# Substitutions in a nanobody designed against Cas6/Cmx6

The starting design is a 120-residue nanobody (VHH), modelled with all three CDR loops against the type I-MYXAN CRISPR-associated protein Cas6/Cmx6 from unclassified Betaproteobacteria. Nothing here was measured: structures and binding effects alike are computational predictions.

Target sequence: MTVGAAADSEYVDLAFALTGEPLPHDHSLALWDALVQAAPALAEDDSLAVLPVRAASAGEGRLVLQRHSRLLLRLAATQVDALLALCGRQIEIAGARVSLGDAKTRPLAHHATLYAHRVAAEQDDEAAFVRQATRDLERLGMRAEFIVGKRTLTRGPQGPLAGFSLMLADLAPRQSLALQASGLGAHRRLGFGIFVGHK

Starting design: QVQLVESGGGVVQPGRSLRLSCAASGFYSHVVLLGWYRQAPGKQRELVASIGRLTGGTNYADSVKGRFTISRDNSKNTMYLQMNSLKPEDTAVYYCATKTLDSEGPFDYWGQGTQVTVSS

Modelled complex:
């Protein structure tokens, strides 16, 4: 039996049905604040990532929730039970009232190509970000090549947070699952550094 | 901005070979896919071949499979099209093109084109 602390943890996506009023496009800070208010134990879970809500754009920076809209939390499978208290809760995200419905776990699938819409940048400079990404991947034991995409600014607790999109390809299954579980960079609770499959 | 410059076109006899080059400058590090298109007189522009910048995975139009080979050298920001066993129907202006990450659509930057003429 091989000993490895990070390799022993299975990560899943916990998906809540999500209904309610339209959300602002940049909602991750308000979403995190609302989740912690509804379930304060979330603030203690270092394994947690909060995926930004995907929904149809309605103009003026608003997202309209649809019948398939979900709130996705990525976390260690052993922590799922602590979050089931969110089922059935009504929360307020930047003034928008939304309801969380039933939750289902979704296993992570390995993908040879992974994409993060934004990875938090320590410095708001693309060359510095490339060095940061290279360093962080090497710390995960990965020497994968990557492609950097567009820069974004997202609301953070101490002011705007810069990020860059990032794509990795030709990942072995173990590398793919490890990167999805650990993410890359800071602010995973604000939707940064969360990797998903890419076509 | 990605800028693309093609070279290597010319006039050749049927059955001969040509090698096209496409030099890229600017944001090459953002490029996810590289490709060659061609447009013959009176016809629509068509994809000839494409190659993934990271993976090296290739795709070819049926009309050129087995005769043309696309490649790239990421250290030189350059892609190539080796065209063997050329036929008169390969006569066209050849364009290199790139797709960057997060762009809309299949390709977002294009070269000016280089003429290839296959005639006896």
């Amino acid at each position: 039996m091989t000993v490895g602390a990070a390799a022993d943890s299975e990560y899943v996506d916990l998906a809540f049905a999500l209904t309610g009023e339209p959300l602002p496009h940049d909602h991750s800070l308000a979403l995190w604040d609302a989740l912690v208010q509804a379930a304060p134990a979330l603030a203690e879970d270092d394994s947690l990532a909060v995926l930004p809500v995907r929904a149809a754009s309605a103009g003026e920076g608003r997202l309209v929730l649809q019948r398939h809209s979900r709130l996705l939390l990525r976390l260690a499978a052993t922590q799922v039970d602590a979050l089931l208290a969110l089922c059935g809760r009504q929360i307020e995200i930047a003034g928008a009232r939304v309801s969380l419905g039933d939750a289902k776990t979704r296993p992570l699938a390995h993908h040879a190509t992974l994409y993060a819409h934004r990875v938090a940048a320590e410095q708001d400079d693309e060359a510095a970000f490339v060095r940061q990404a290279t360093r962080d991947l090497e710390r995960l034991g990965m020497r994968a090549e990557f492609i950097v995409g567009k820069r974004t600014l997202t609301r953070g607790p101490q002011g705007p947070l810069a990020g860059f999109s990032l794509m990795l390809a030709d990942l072995a299954p173990r590398q793919s699952l490890a990167l999805q579980a650990s993410g890359l960079g800071a602010h995973r609770r604000l939707g940064f550094g969360i990797f998903v499959g890419h076509k | 901005q990605v800028q693309l410059v093609e070279s290597g076109g010319g006039v050749v006899q049927p059955g001969r070979s040509l090698r096209l080059s496409c030099a890229a400058s600017g944001f090459y590090s953002h490029v996810v896919l590289l490709g060659w298109y061609r447009q013959a007189p009176g016809k629509q522009r068509e994809l000839v071949a494409s190659i993934g910048r990271l993976t090296g995975g290739t795709n070819y139009a049926d009309s050129v499979k087995g005769r043309f080979t696309i490649s790239r050298d990421n250290s030189k920001n350059t892609m190539y099209l080796q065209m063997n066993s050329l036929k008169p129907e390969d006569t066209a202006v050849y364009y290199c093109a790139t797709k960057t990450l997060d762009s809309e659509g299949p390709f977002d930057y294009w070269g000016q084109g280089t003429q290839v003429t296959v005639s006896s």

Numbering is sequential along each chain and follows no antibody scheme. The nanobody sits across the target strand running from Ile147 to Lys150. In CDR1, His30 hydrogen-bonds to target Glu126 on a nearby helix, and Val32 rests on target Ile147 and Met167. In CDR2, Leu54 lies against target Glu145, Phe146, Ile147 and Ala169, while Thr55 meets target Asp170.

In CDR3, Leu101 covers target Tyr115, Ile147, Gly149 and Met167. Its neighbor Asp102 hydrogen-bonds to target Tyr115, Ser165 and the backbone of Lys150. Each variant is compared with its parent, the best design up to that point.

## Asp102 to Met

Asp102 to Met in the binder is expected to lower affinity for the target greatly. The parent's carboxylate engages target Tyr115, Ser165 and the Lys150 backbone, whereas the variant cannot be placed reliably on the target. Methionine is a poor hydrogen-bond acceptor and probably leaves these groups unsatisfied. Asp102 stays.

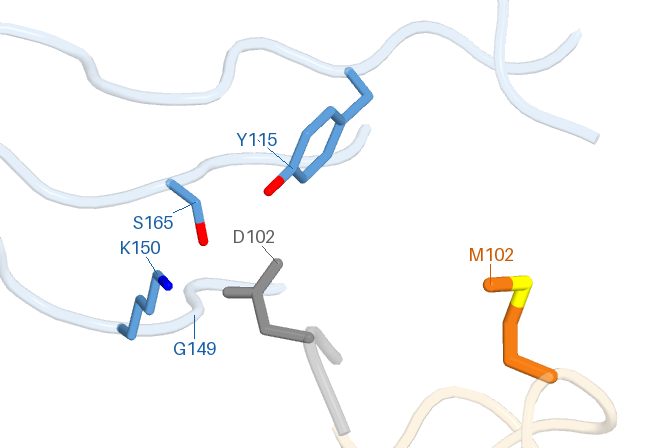
Asp102 to Met is overlaid on the parent's pose, with the old side chain gray, the new one orange, and target Tyr115, Gly149, Lys150 and Ser165 blue. Each close-up shows one of several predicted models, with close polar atoms joined by dashes; only those that persist from model to model count as bonds in the text.

## Asp102 to Leu

Asp102 to Leu is predicted to be strongly unfavorable for binding. Again, no dependable bound arrangement emerges. Leucine branches at the same carbon as aspartate but has no polar side-chain atoms, which suggests that a similar shape cannot replace the hydrogen bonds. The parent is kept.

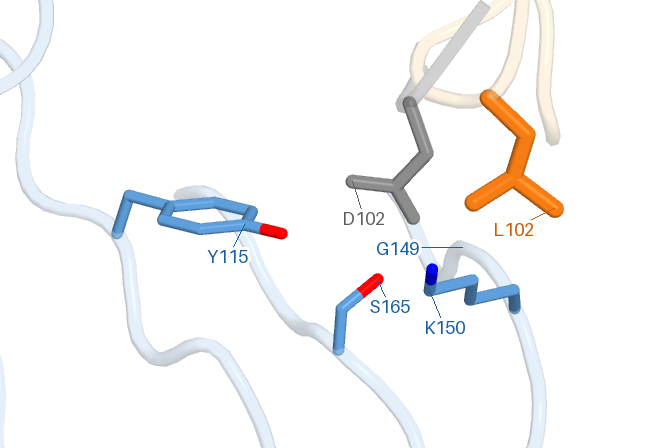
Asp102 to Leu is overlaid on the parent's pose beside target Tyr115, Lys150 and Ser165.

## Ser29 to Trp

Ser29 to Trp, in CDR1, seems not to matter for predicted binding. Serine only grazes target Glu126, Ile147 and Val148. Tryptophan hydrogen-bonds to Glu126, leans on target Val130 and pairs its backbone with that of Val148. These added contacts bring no clear advantage, and the substitution is not carried forward.

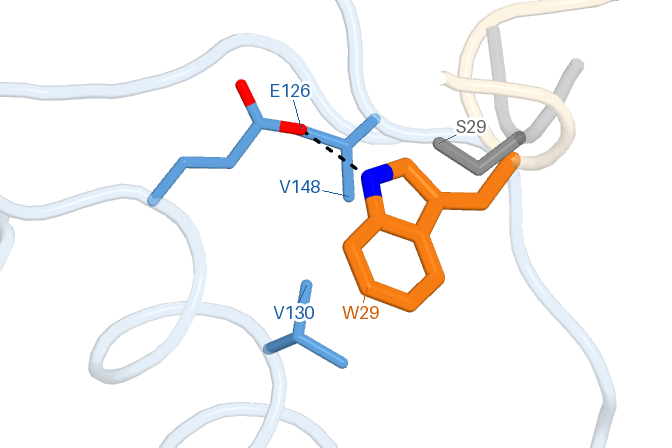
Ser29 to Trp is shown with target Glu126, Val130 and Val148.

## Leu101 to His

Leu101 to His in the binder is expected to lower affinity sharply. Leucine occupies the largely nonpolar patch formed by target Tyr115, Ile147, Gly149 and Met167; with histidine, the nanobody's placement becomes uncertain. A flat, polar imidazole is likely a poor match for this surface. Leu101 is retained.

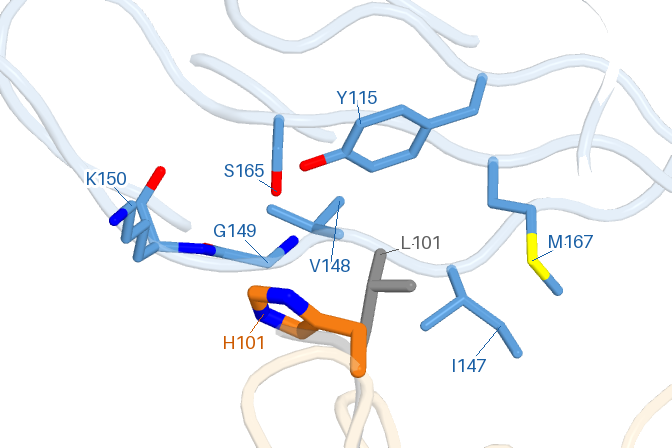
Leu101 to His is overlaid on the parent's pose near target Tyr115, Ile147, Gly149 and Met167.

## Ser29 to Ile

Ser29 to Ile is computed to be favorable for binding. In place of serine's glancing contact, isoleucine nestles against target Val148 and forms a backbone hydrogen bond with it. Elsewhere, binder His30 and Arg53 gain hydrogen bonds to the target backbone at Val148 and Phe146, respectively, and binder Leu54 reaches target Leu168.

Tryptophan also made the backbone bond, so that bond alone is unlikely to explain the gain. Beta-branched isoleucine may seat the loops better along the strand. This variant becomes the parent.

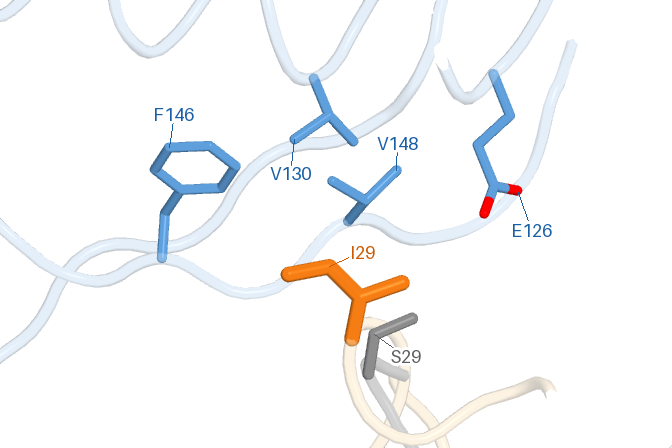
Ser29 to Ile is shown with target Glu126, Val130, Phe146 and Val148.

## Thr55 to Leu

Thr55 to Leu seems to hurt predicted binding badly. In this parent, threonine only brushes target Ala169 and Asp170, yet the variant has no well-defined bound position. Such light contacts do not explain the loss, although a larger, nonpolar group may sit poorly beside the aspartate. Thr55 stays.

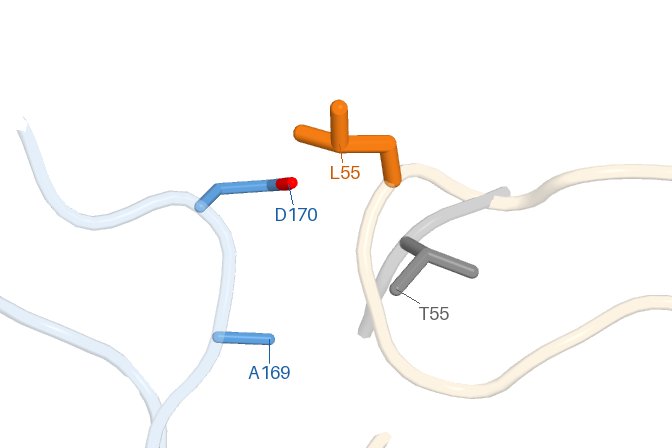
Thr55 to Leu is overlaid on the parent's pose beside target Ala169 and Asp170.

## Leu54 to Tyr

Leu54 to Tyr in the binder is expected to reduce affinity greatly. Leucine fits among target Glu145, Phe146, Ile147, Leu168 and Ala169, while the tyrosine variant yields no trustworthy complex. The long, rigid phenol is probably too large for this site. The parent is unchanged.

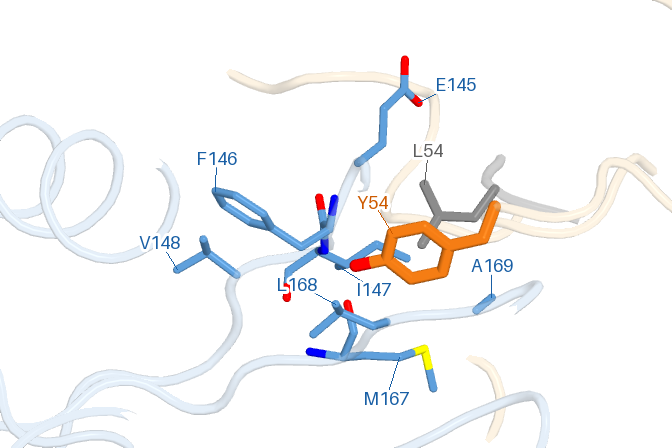
Leu54 to Tyr is overlaid on the parent's pose among target Glu145, Phe146, Ile147, Leu168 and Ala169.

## Gly52 to Glu

Gly52 to Glu, in CDR2, is predicted to be favorable for binding. Neither residue keeps a steady contact with the target, but binder Thr55 now settles against target Asp170. Replacing glycine restricts the backbone, so the benefit may come indirectly through the shape of the loop. Glu52 joins Ile29 in the parent.

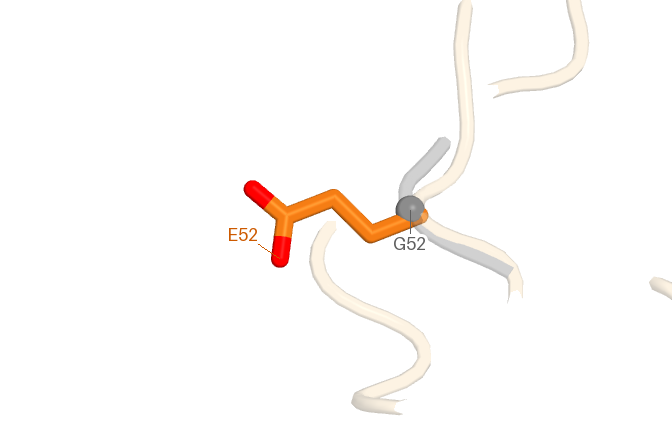
Gly52 to Glu is shown with no target residue close enough to draw.

## Gly105 to Glu

Gly105 to Glu, in CDR3, appears to make no real difference to modelled binding. Neither glycine nor glutamate engages the target consistently, so the new carboxylate has no evident partner there. The parent keeps its glycine.

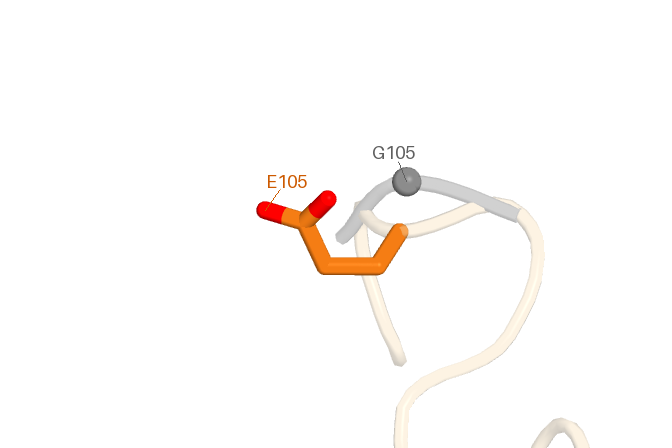
Gly105 to Glu is shown with no target residue in drawing range.

## Val32 to Leu and Gly105 to Glu

Val32 to Leu and Gly105 to Glu together are expected to raise affinity for the target. In this parent, valine contacts only target Ile147; the longer leucine also reaches Met167, extending the nonpolar contact. Binder Glu105 still has no regular target partner.

Because Gly105 to Glu alone was neutral in the same parent, Leu32 is the likely source of the gain, although it was not tried alone. Both substitutions are carried forward.

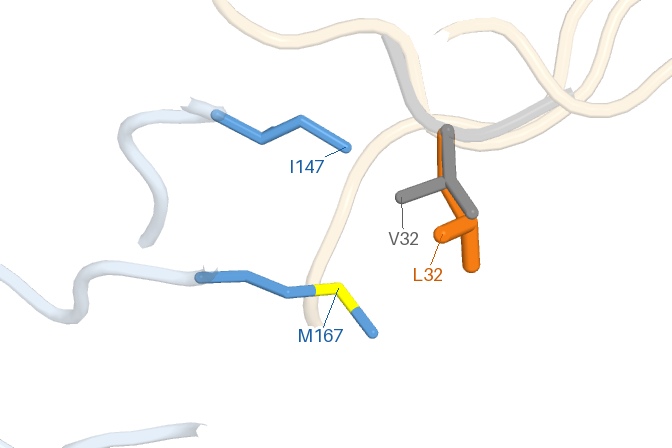
Val32 to Leu is shown with target Ile147 and Met167.

## Ile29 to Ser and Thr100 to Glu

Ile29 to Ser combined with Thr100 to Glu is computed to be highly unfavorable for binding. Serine keeps the backbone bond to target Val148 but gives up isoleucine's packing against Phe146 and Val148. Binder His30 loses its own bond to that strand and rests against target Glu126.

Position 100, in CDR3, has no lasting target contact with either side chain. The loss fits the earlier benefit of Ile29, but an effect of Glu100 cannot be excluded. Neither substitution is kept.

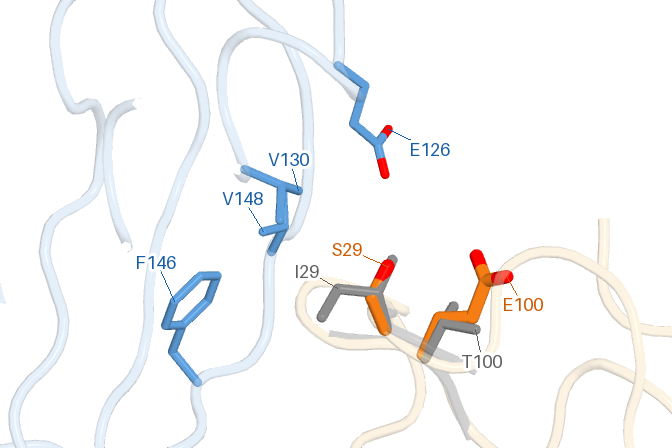
Ile29 to Ser and Thr100 to Glu are shown with target Glu126, Val130, Phe146 and Val148.

## Thr55 to Tyr and Asp102 to Val

Thr55 to Tyr with Asp102 to Val seems to damage predicted binding severely. The parent's threonine touches target Asp170 and its aspartate bonds to target Tyr115, Ser165 and Lys150, but the variant cannot be positioned with confidence. Valine's side chain cannot make those bonds, and tyrosine is much bulkier than threonine. Either could be responsible, and both are dropped.

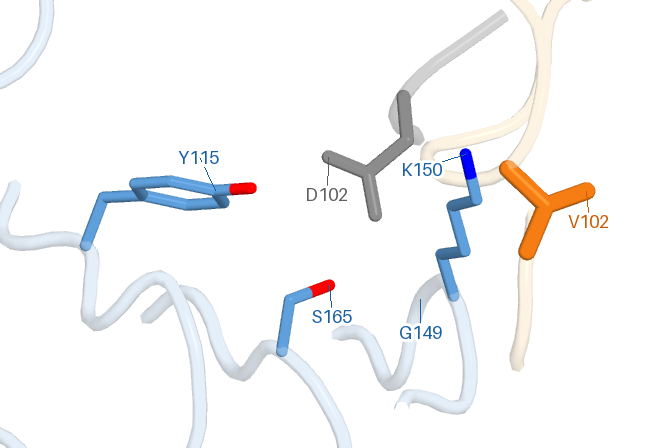
Asp102 to Val is overlaid on the parent's pose beside target Tyr115, Lys150 and Ser165.

## Leu101 to Pro

Leu101 to Pro in the binder is expected to cause a large fall in affinity. Proline still touches target Ile147 but loses Tyr115, Gly149 and Met167. Binder Leu32 also parts from Met167, and binder Asp102 loses its hydrogen bond to target Ser165. The compact ring probably covers too little of the patch, and its constrained backbone may misalign the adjacent aspartate. Leu101 stays.

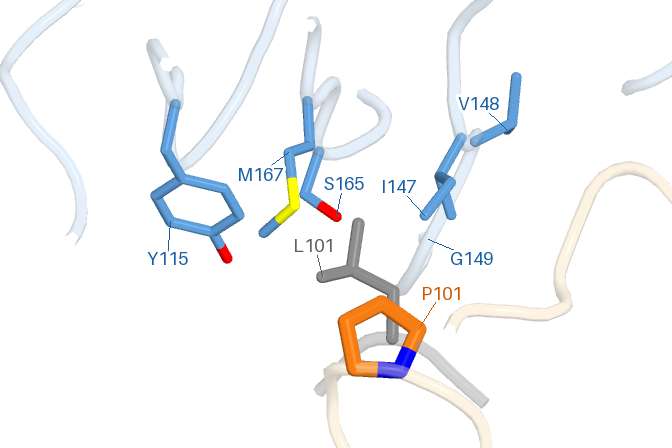
Leu101 to Pro is shown with target Tyr115, Ile147, Gly149, Ser165 and Met167.

## Ile29 to Arg and Leu54 to Ile

Ile29 to Arg together with Leu54 to Ile is predicted to be unfavorable for binding. Arginine forms a salt bridge with target Glu126, touches Val130 and keeps the backbone bond to Val148, but the packing against Phe146 and Val148 is gone. Binder Ile54 retains most of leucine's partners while losing target Met167 and Leu168.

Binder His30 trades its bond to target Val148 for packing against Glu126, and binder Thr55 leaves target Asp170. The salt bridge apparently does not offset these losses, though the two substitutions cannot be judged separately. The parent is retained.

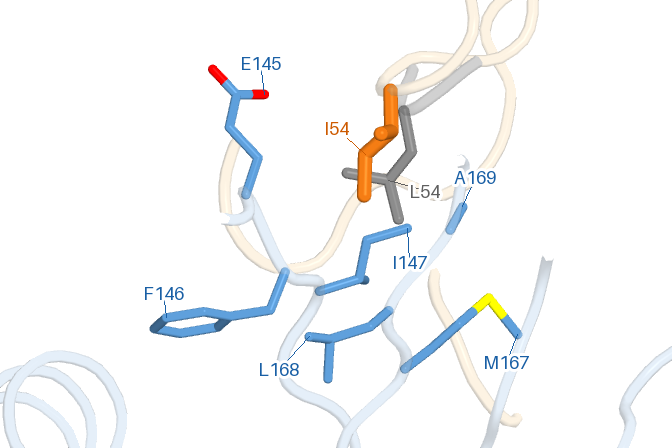
Leu54 to Ile is shown with target Glu145, Phe146, Ile147, Met167, Leu168 and Ala169.

## Arg53 to Met

Arg53 to Met, in CDR2, appears to weaken modelled binding greatly. Arginine hydrogen-bonds to the backbone of target Phe146, whereas methionine merely skims Glu145 and Ile147. The bonds from binder His30 to target Val148 and from framework Asn74 to target Glu145 also disappear, and His30 leans on target Glu126. Arginine may therefore help align a wider polar network. It stays.

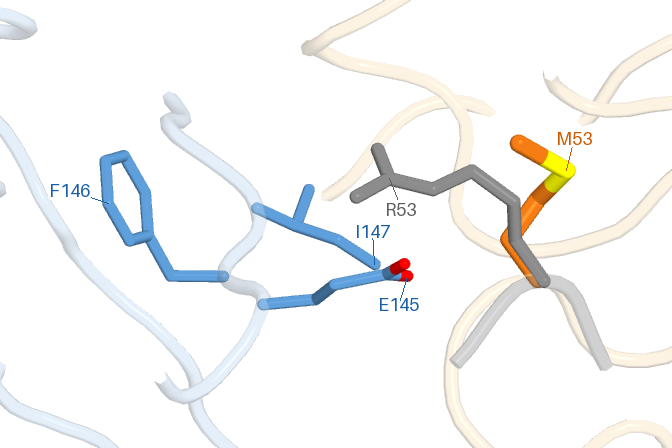
Arg53 to Met is shown with target Glu145, Phe146 and Ile147.

## Val31 to Tyr

Val31 to Tyr in the binder is expected to lower affinity sharply. Both residues make only marginal contact with target Ile147, so the contacts do not explain the result. The larger ring might disturb CDR1 itself. Val31 is kept.

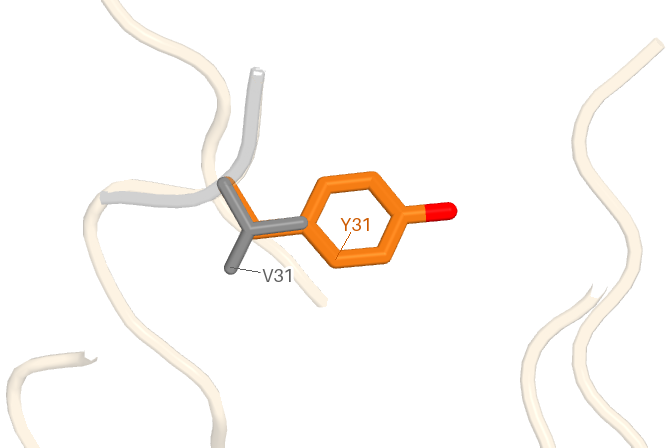
Val31 to Tyr is shown with no target residue near enough to draw.

## Ser29 to Ile, Val32 to Leu, Gly52 to Glu and Gly105 to Glu

The best design of the series carries these four substitutions. It ranks far above the starting design, and its interface is predicted with confidence.

Final design: QVQLVESGGGVVQPGRSLRLSCAASGFYIHVLLLGWYRQAPGKQRELVASIERLTGGTNYADSVKGRFTISRDNSKNTMYLQMNSLKPEDTAVYYCATKTLDSEEPFDYWGQGTQVTVSS

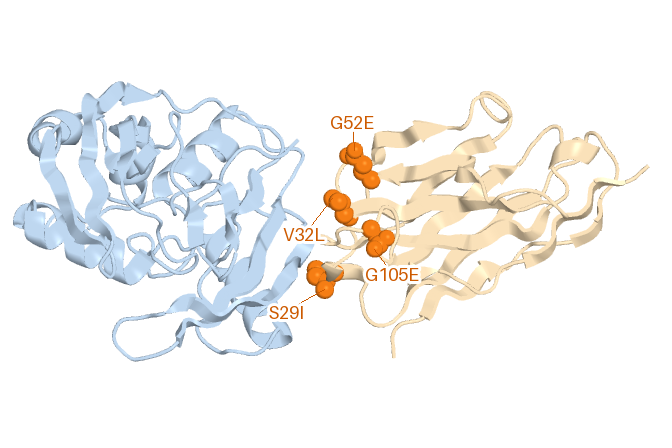
The whole final complex shows the target in pale blue and the binder in pale orange, with side chains that differ from the start as orange spheres.

The predictions favor a binder that covers the surface around target Ile147 and Met167 with aliphatic side chains, here leucines at positions 32, 54 and 101. Isoleucine at binder position 29 extends that packing to target Phe146 and Val148.

They also favor specific polar partners around this core: aspartate at 102 for target Tyr115, Ser165 and the Lys150 backbone, and arginine at 53 for the target's Phe146 backbone. Binder His30 and Asn74 add hydrogen bonds, though neither was varied. At the binder's margins, the modestly sized Val31 and Thr55 are preferred to the larger residues tried, glutamate is preferred to glycine at 52, and position 105 accepts either.

The changes to avoid, by these predictions, are nonpolar replacements at 53 or 102, histidine or proline at 101, and added bulk at 31, 54 or 55.